Client: The target is the (S)-ureidoglycine aminohydrolase cupin domain-containing protein from Actinomycetota.

Target sequence: MMASVDDPAGIVVVQVPLDDARDVSGGVTTGSVTIGDTDTMTIGVWEHSIGVSTDTENDEVFVVLSGRGRIRMQDGAILELAPGTVGRLFAGEQTRWEIDEPLRKVWVAAHD

Starting minibinder: PSPRSSREDKQILLFLLKSYARAILGDGSYDRPLEEKVRKLDVPLTLDKFFEILVEKRAYVIRVKRARQ

Here is the predicted structure of the unmutated complex.
Amino acid sequence: MMASVDDPAGIVVVQVPLDDARDVSGGVTTGSVTIGDTDTMTIGVWEHSIGVSTDTENDEVFVVLSGRGRIRMQDGAILELAPGTVGRLFAGEQTRWEIDEPLRKVWVAAHD
Amino acid sequence: PSPRSSREDKQILLFLLKSYARAILGDGSYDRPLEEKVRKLDVPLTLDKFFEILVEKRAYVIRVKRARQ
Repeated sequence: MMASVDDPAGIVVVQVPLDDARDVSGGVTTGSVTIGDTDTMTIGVWEHSIGVSTDTENDEVFVVLSGRGRIRMQDGAILELAPGTVGRLFAGEQTRWEIDEPLRKVWVAAHD
Repeated sequence: PSPRSSREDKQILLFLLKSYARAILGDGSYDRPLEEKVRKLDVPLTLDKFFEILVEKRAYVIRVKRARQ
């Protein structure tokens, strides 16, 4: 059931220190909040402070609401991040997030 | 099990489309006929389909933004 949220920019996301194993630049904070969950999909909002981190991804689609930076994929591909960027991430991808302005995205992940 | 369109999955797609429009246009603008088009979808709404639809609409919304300038 999807929560009754009219404006994703107004959703509060509490950021906490990122795990040391993934925090490359130091002092990185991230946060995530689930705003809806259906039989097949979960939708949420995610934030990442200025800095550099690494991650192992799940299948998802996202839209950047605010912020700037880039994602470097393990195969050398780079996805530039800016308001309105639409991204597709695949399970198991190793990524490096280099965030130049605090990033906020709406994401959708498929169950299983 | 074969994926299928559900009312909730269509609401997620609309939320993503609205989020995109707000990010580009700076408000909650979206096309009312778009809601009807999403409601009429009868294909499985997979992540790949979400991505395809969002990429196509990104190009359209960018053209609308330029016309408003």

Consultant: All the structures and binding outcomes discussed here are computed predictions rather than measurements.

Client: What happens with A23K and F50W in the binder?

Consultant: Predicted binding is reduced. A23 rests against target L65, which lysine only grazes. F50 lies against target M41 and V108, while tryptophan keeps only V108. Both positions give up nonpolar contact, so either could be responsible. The starting design remains the current lead.

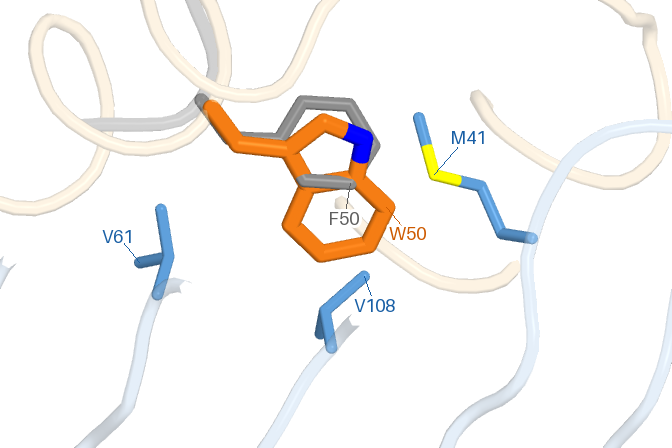
F50W is shown with the old side chain in gray, the new one in orange, and target M41, V61 and V108 in blue. Each close-up shows one of several predicted models, with close polar atoms joined by dashes; the discussion ignores those that don't recur across predictions.

Client: What about L16F, in the first helix?

Consultant: It is expected to hurt. Leucine meets target strand residues V106 and V108, and phenylalanine adds I43, F62, V63 and W107. However, binder L47 loses target M41, and binder L54 loses target V63. The bulky ring may make room for itself at its neighbors' expense.

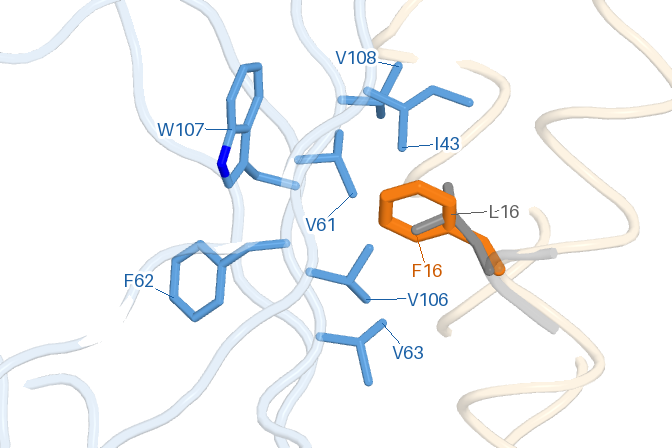
L16F is shown with target I43, F62, V63, V106, W107 and V108.

Client: How does the mutant with E8I and T46M fare?

Consultant: The predicted effect is negative. Binder position 8 touches target T38 with either side chain, and loop position 46 still only skims target M41. The added hydrophobicity finds no new partner, while binder I12 and L47 lose target I43 and A109, respectively. The two effects cannot be separated.

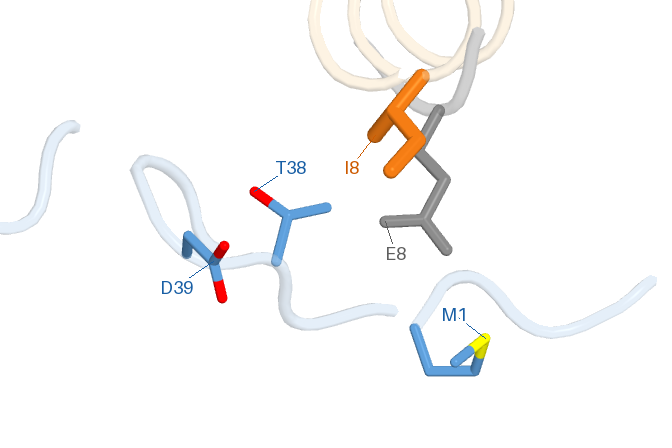
E8I appears beside target M1, T38 and D39.

Client: And L16R?

Consultant: That brings a large predicted loss. The mutant cannot be placed reliably on the target, so its contacts are unknown. Leucine sits against target V106 and V108, and burying a charge among those nonpolar side chains is probably costly.

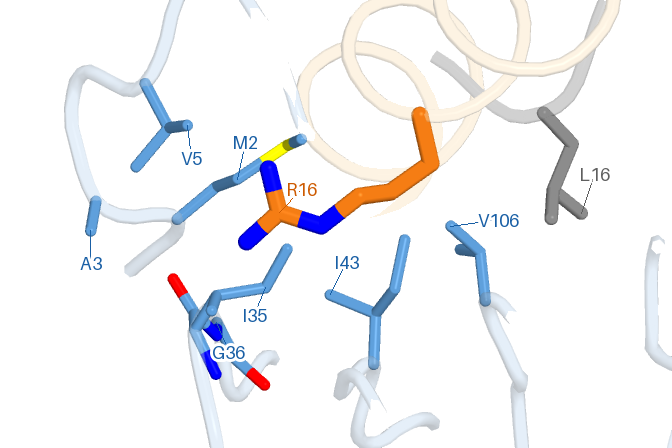
L16R is overlaid on the earlier design's pose, with target residues including M2, I35, I43 and V106.

Client: What do D9N and L54Y do together?

Consultant: They reduce predicted binding. Asparagine keeps the hydrogen bonds D9 makes to target T38 and T40, and adds contact with M41. In the binder's third helix, L54 touches target V63 and V86, but tyrosine retains only V86, and binder F50 loses target V108. A poorly fitting tyrosine is plausible, though the pairing leaves that open.

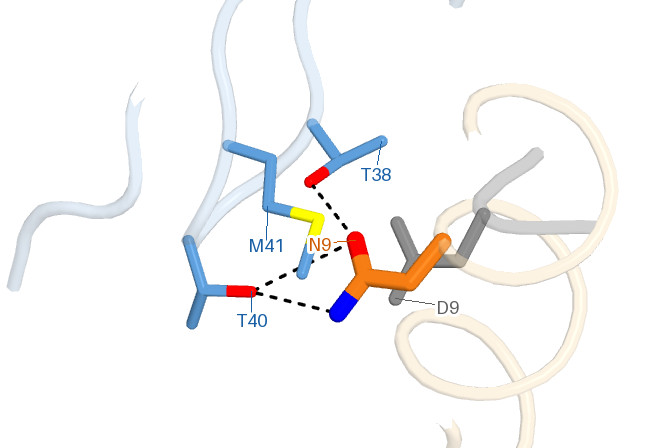
D9N is drawn with target T38, T40 and M41.

Client: What is the effect of L16V?

Consultant: Predicted binding is essentially unchanged, and the current lead keeps leucine. The shorter valine only brushes target I43, V63, V106 and V108, where leucine sits firmly against the last two. This site seems to tolerate a smaller aliphatic group better than a ring or a charge.

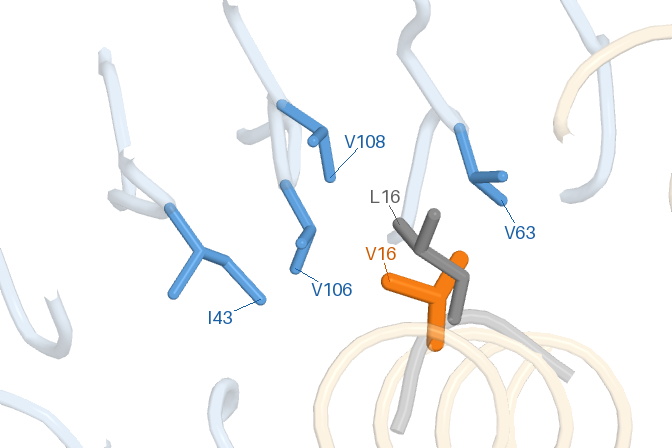
L16V is shown among target I43, V63, V106 and V108.

Client: How about its neighbor, with F15I?

Consultant: This is a predicted gain, and the mutant becomes the current lead. Phenylalanine spreads across target M2, V5, P8, I35, I43 and V106, whereas isoleucine touches just P8 and I43. The contacts alone don't explain the gain, though a compact side chain may fit more easily beside the target's N-terminal segment.

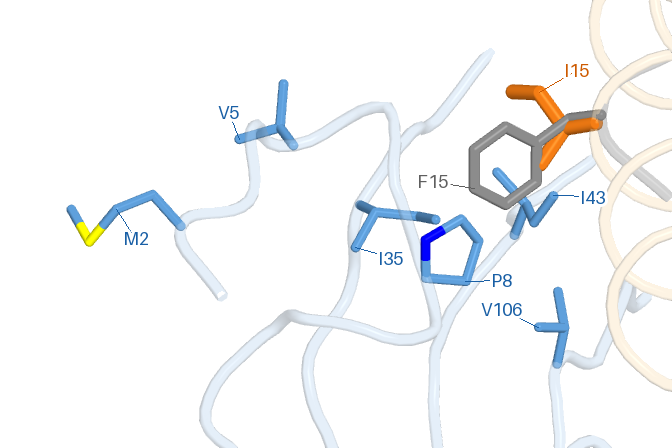
F15I appears with target M2, V5, P8, I35, I43 and V106.

Client: What does L54K do?

Consultant: It is expected to hurt badly. Leucine covers target V63 and V86, while lysine finds no stable partner. Binder Y20 also loses target G84, and binder L47 loses target M41. The valines offer nothing to balance a charge, which probably explains their preference for leucine.

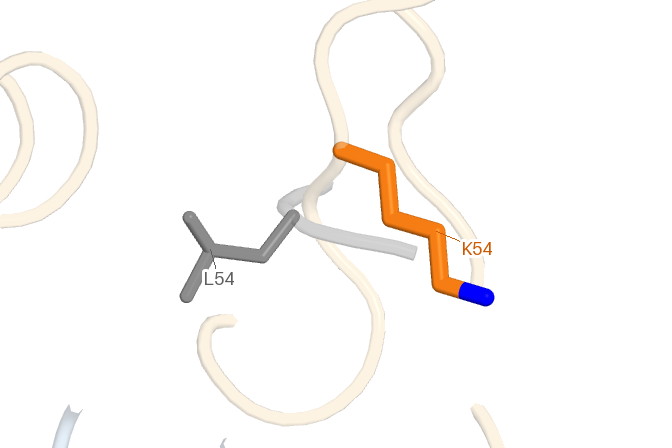
L54K is shown with the old binder overlaid on the new pose and no target residue near enough to draw.

Client: And F50I, in the same helix?

Consultant: The predicted effect is neutral, so it is not carried forward. Isoleucine keeps phenylalanine's contact with target M41 but gives up V108, while binder F51 picks up target V61. An aromatic ring appears dispensable at binder position 50.

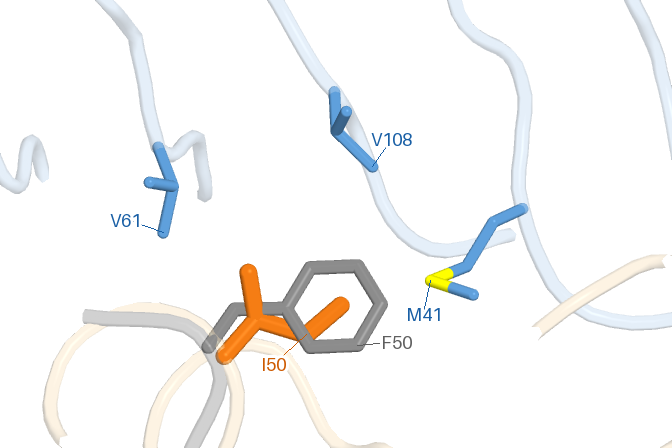
F50I is drawn beside target M41, V61 and V108.

Client: What comes of pairing L47S with D48L?

Consultant: Predicted binding is sharply reduced, and no dependable bound arrangement emerges. In the current lead, L47 nestles among target residues including M41, V61, V108 and A110, and binder D48 forms a salt bridge with target R88. Serine is small and polar, and leucine cannot pair with a charge, so both interactions are presumably disrupted. Which matters more is unresolved.

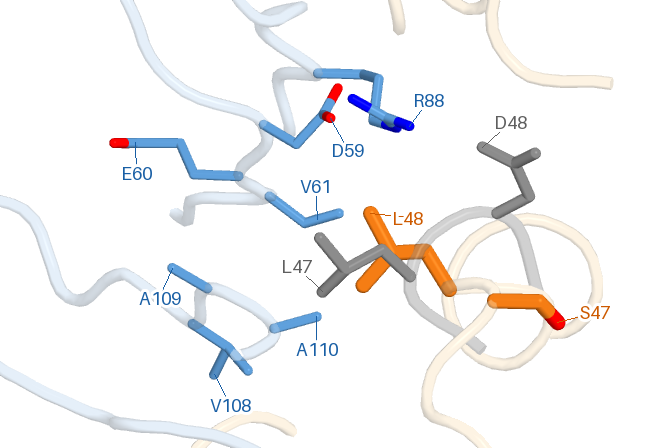
L47S and D48L are shown with target D59, E60, V61, R88, V108, A109 and A110.

Client: What about E8Q?

Consultant: Predicted binding stays about the same, and the current lead retains E8. Glutamine lies against target T38 just as glutamate does, suggesting that this contact does not need a negative charge.

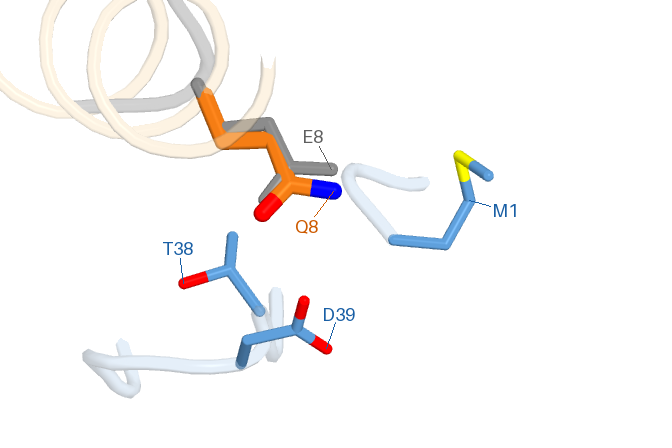
E8Q appears with target M1, T38 and D39.

Client: How do D9L and F50M fare together?

Consultant: The predicted effect is positive, and both join F15I in the current lead. Binder position 9 trades a hydrogen bond to target T40 for nonpolar contact with M41. Methionine at binder position 50 keeps target M41 and lets go of V108. Flanking that target methionine with hydrophobic side chains may outweigh the lost hydrogen bond, but neither substitution can be credited alone.

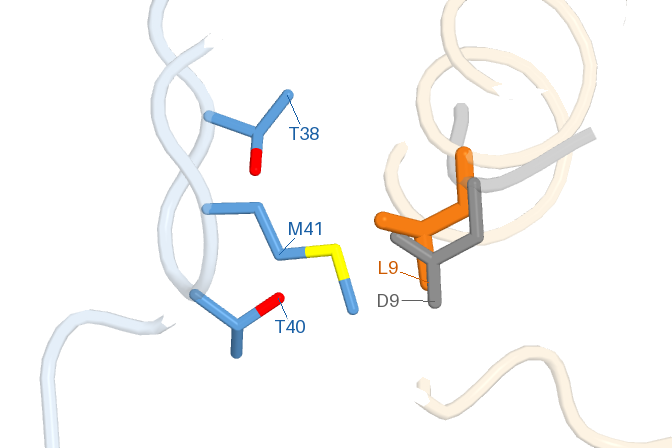
D9L is shown next to target T38, T40 and M41.

Client: And the mutant carrying R4M and A23Y?

Consultant: It gives a predicted loss. Binder position 4 has no lasting target contact either way. A23 sits at the fringe of target V64, L65 and G84, while tyrosine presses against target A9, L65 and S66, and binder Y20 loses target V86. The larger side chain may shift the first helix, although R4M could also contribute.

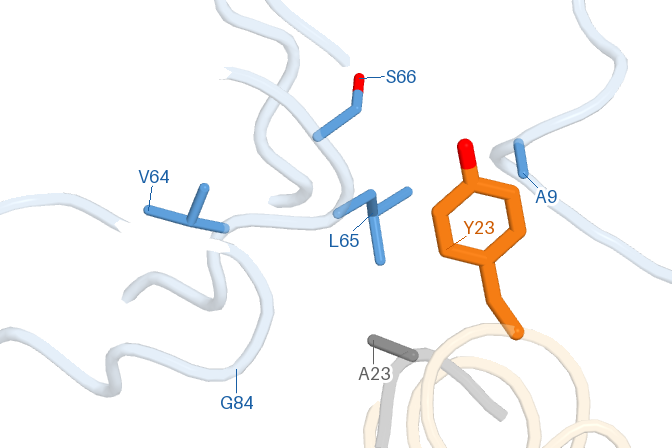
A23Y is drawn with target A9, V64, L65, S66 and G84.

Client: What happens with F51N?

Consultant: The predicted effect is negative. Phenylalanine stretches from the binder's third helix over target V61, V86, G87 and R88, and asparagine reaches only R88. A small polar amide is probably a poor cover for this largely nonpolar strand surface.

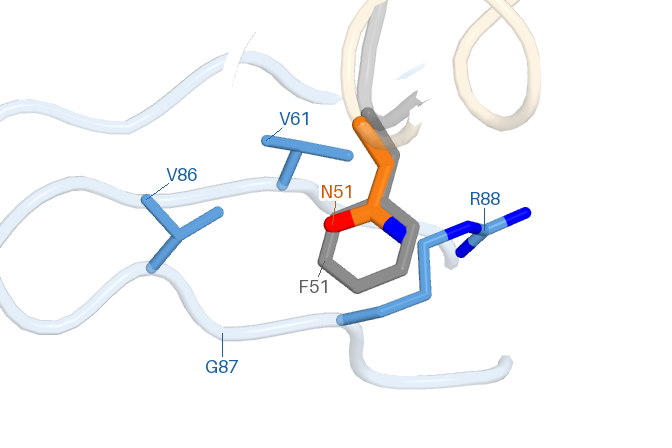
F51N appears alongside target V61, V86, G87 and R88.

Client: How does Y20M compare?

Consultant: Predicted binding is improved, and this mutant is now the current lead. Tyrosine leans on target G84 and V86, whereas methionine settles against V63. Binder L16 also gains target V63, and binder A23 gains target L65. A flexible nonpolar chain may let the first helix sit more snugly on the sheet.

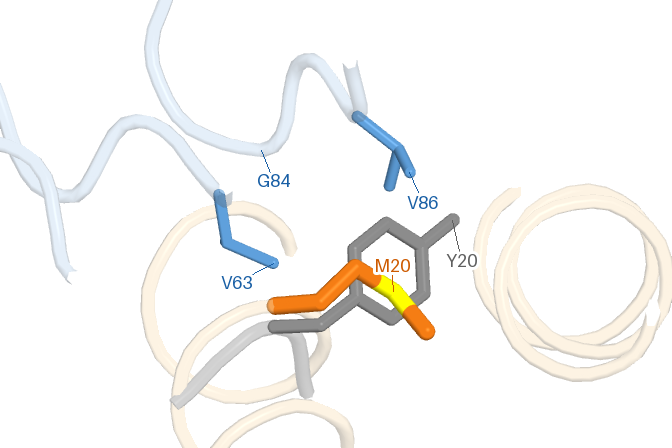
Y20M is shown with target V63, G84 and V86.

Client: What about L16Y?

Consultant: The predicted loss is large. Tyrosine keeps leucine's contacts with target V63, V106 and V108, adds I43, V61 and W107, and hydrogen bonds to the backbone of W107 and V108. Those additions don't account for the outcome. As with phenylalanine, the ring may be too bulky, and burying its hydroxyl may cost more than the hydrogen bonds repay.

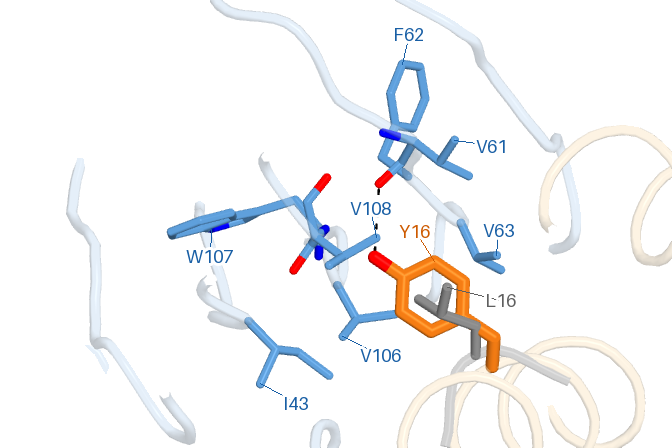
L16Y is drawn among target I43, V61, V63, V106, W107 and V108.

Client: And R58Q?

Consultant: It is expected neither to help nor to hurt, so R58 stays. Both side chains hydrogen bond from the binder's third helix to the backbone of target G84, which suggests that a neutral donor serves as well as a charged one.

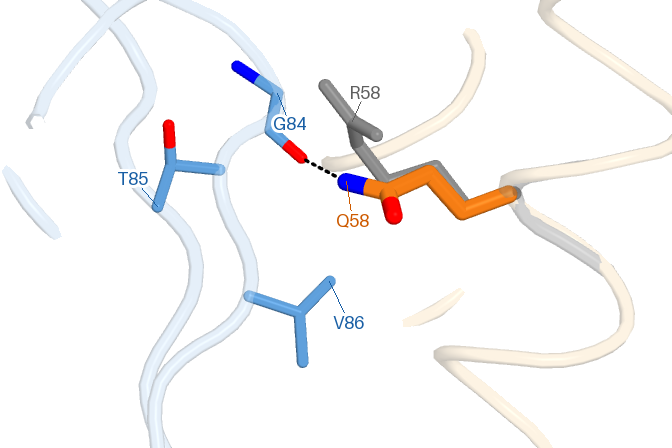
R58Q appears beside target G84, T85 and V86.

Client: Which design comes out best overall?

Consultant: The one combining D9L, F15I, Y20M and F50M. Its predicted binding is greatly improved over the start, and its interface is modelled with confidence.

Final sequence: PSPRSSRELKQILLILLKSMARAILGDGSYDRPLEEKVRKLDVPLTLDKMFEILVEKRAYVIRVKRARQ

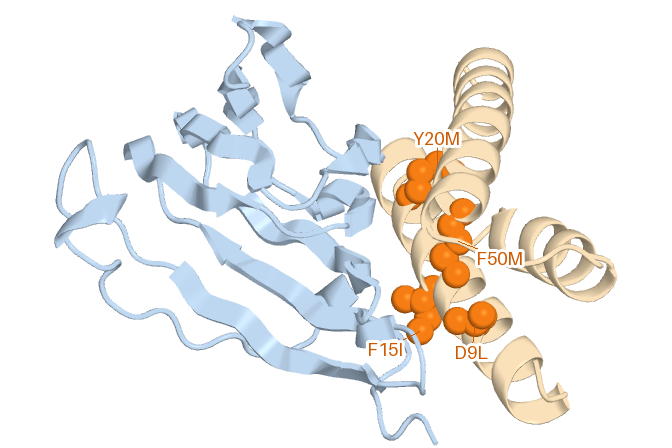
The final complex has the target in pale blue, the binder in pale orange, and the side chains changed by D9L, F15I, Y20M and F50M as orange spheres.

Client: What does this target want from a binder?

Consultant: The predictions favor two helices laying well-fitted nonpolar side chains across the target's strands. On the binder's first helix, that means I12 and L16 around target V108, isoleucine at 15 beside target P8 and I43, and methionine at 20 on target V63. On the third, it means L47 near target V61, F51 over target V86 through R88, and L54 on target V63 and V86. Binder L9 and M50 are favored as a pair around target M41.

Among the binder's polar residues, D48 pairs with target R88, though its value is not separated from that of L47. Positions 8 and 58 accept glutamine with little predicted change.

The predictions disfavor aromatic or positively charged residues at binder position 16, lysine at 54, asparagine at 51, and the pairing of L47S with D48L. Large residues at 23 also look risky, though they appear only in paired substitutions. Throughout, suitable size and polarity seem to matter more than how much of the target a side chain touches.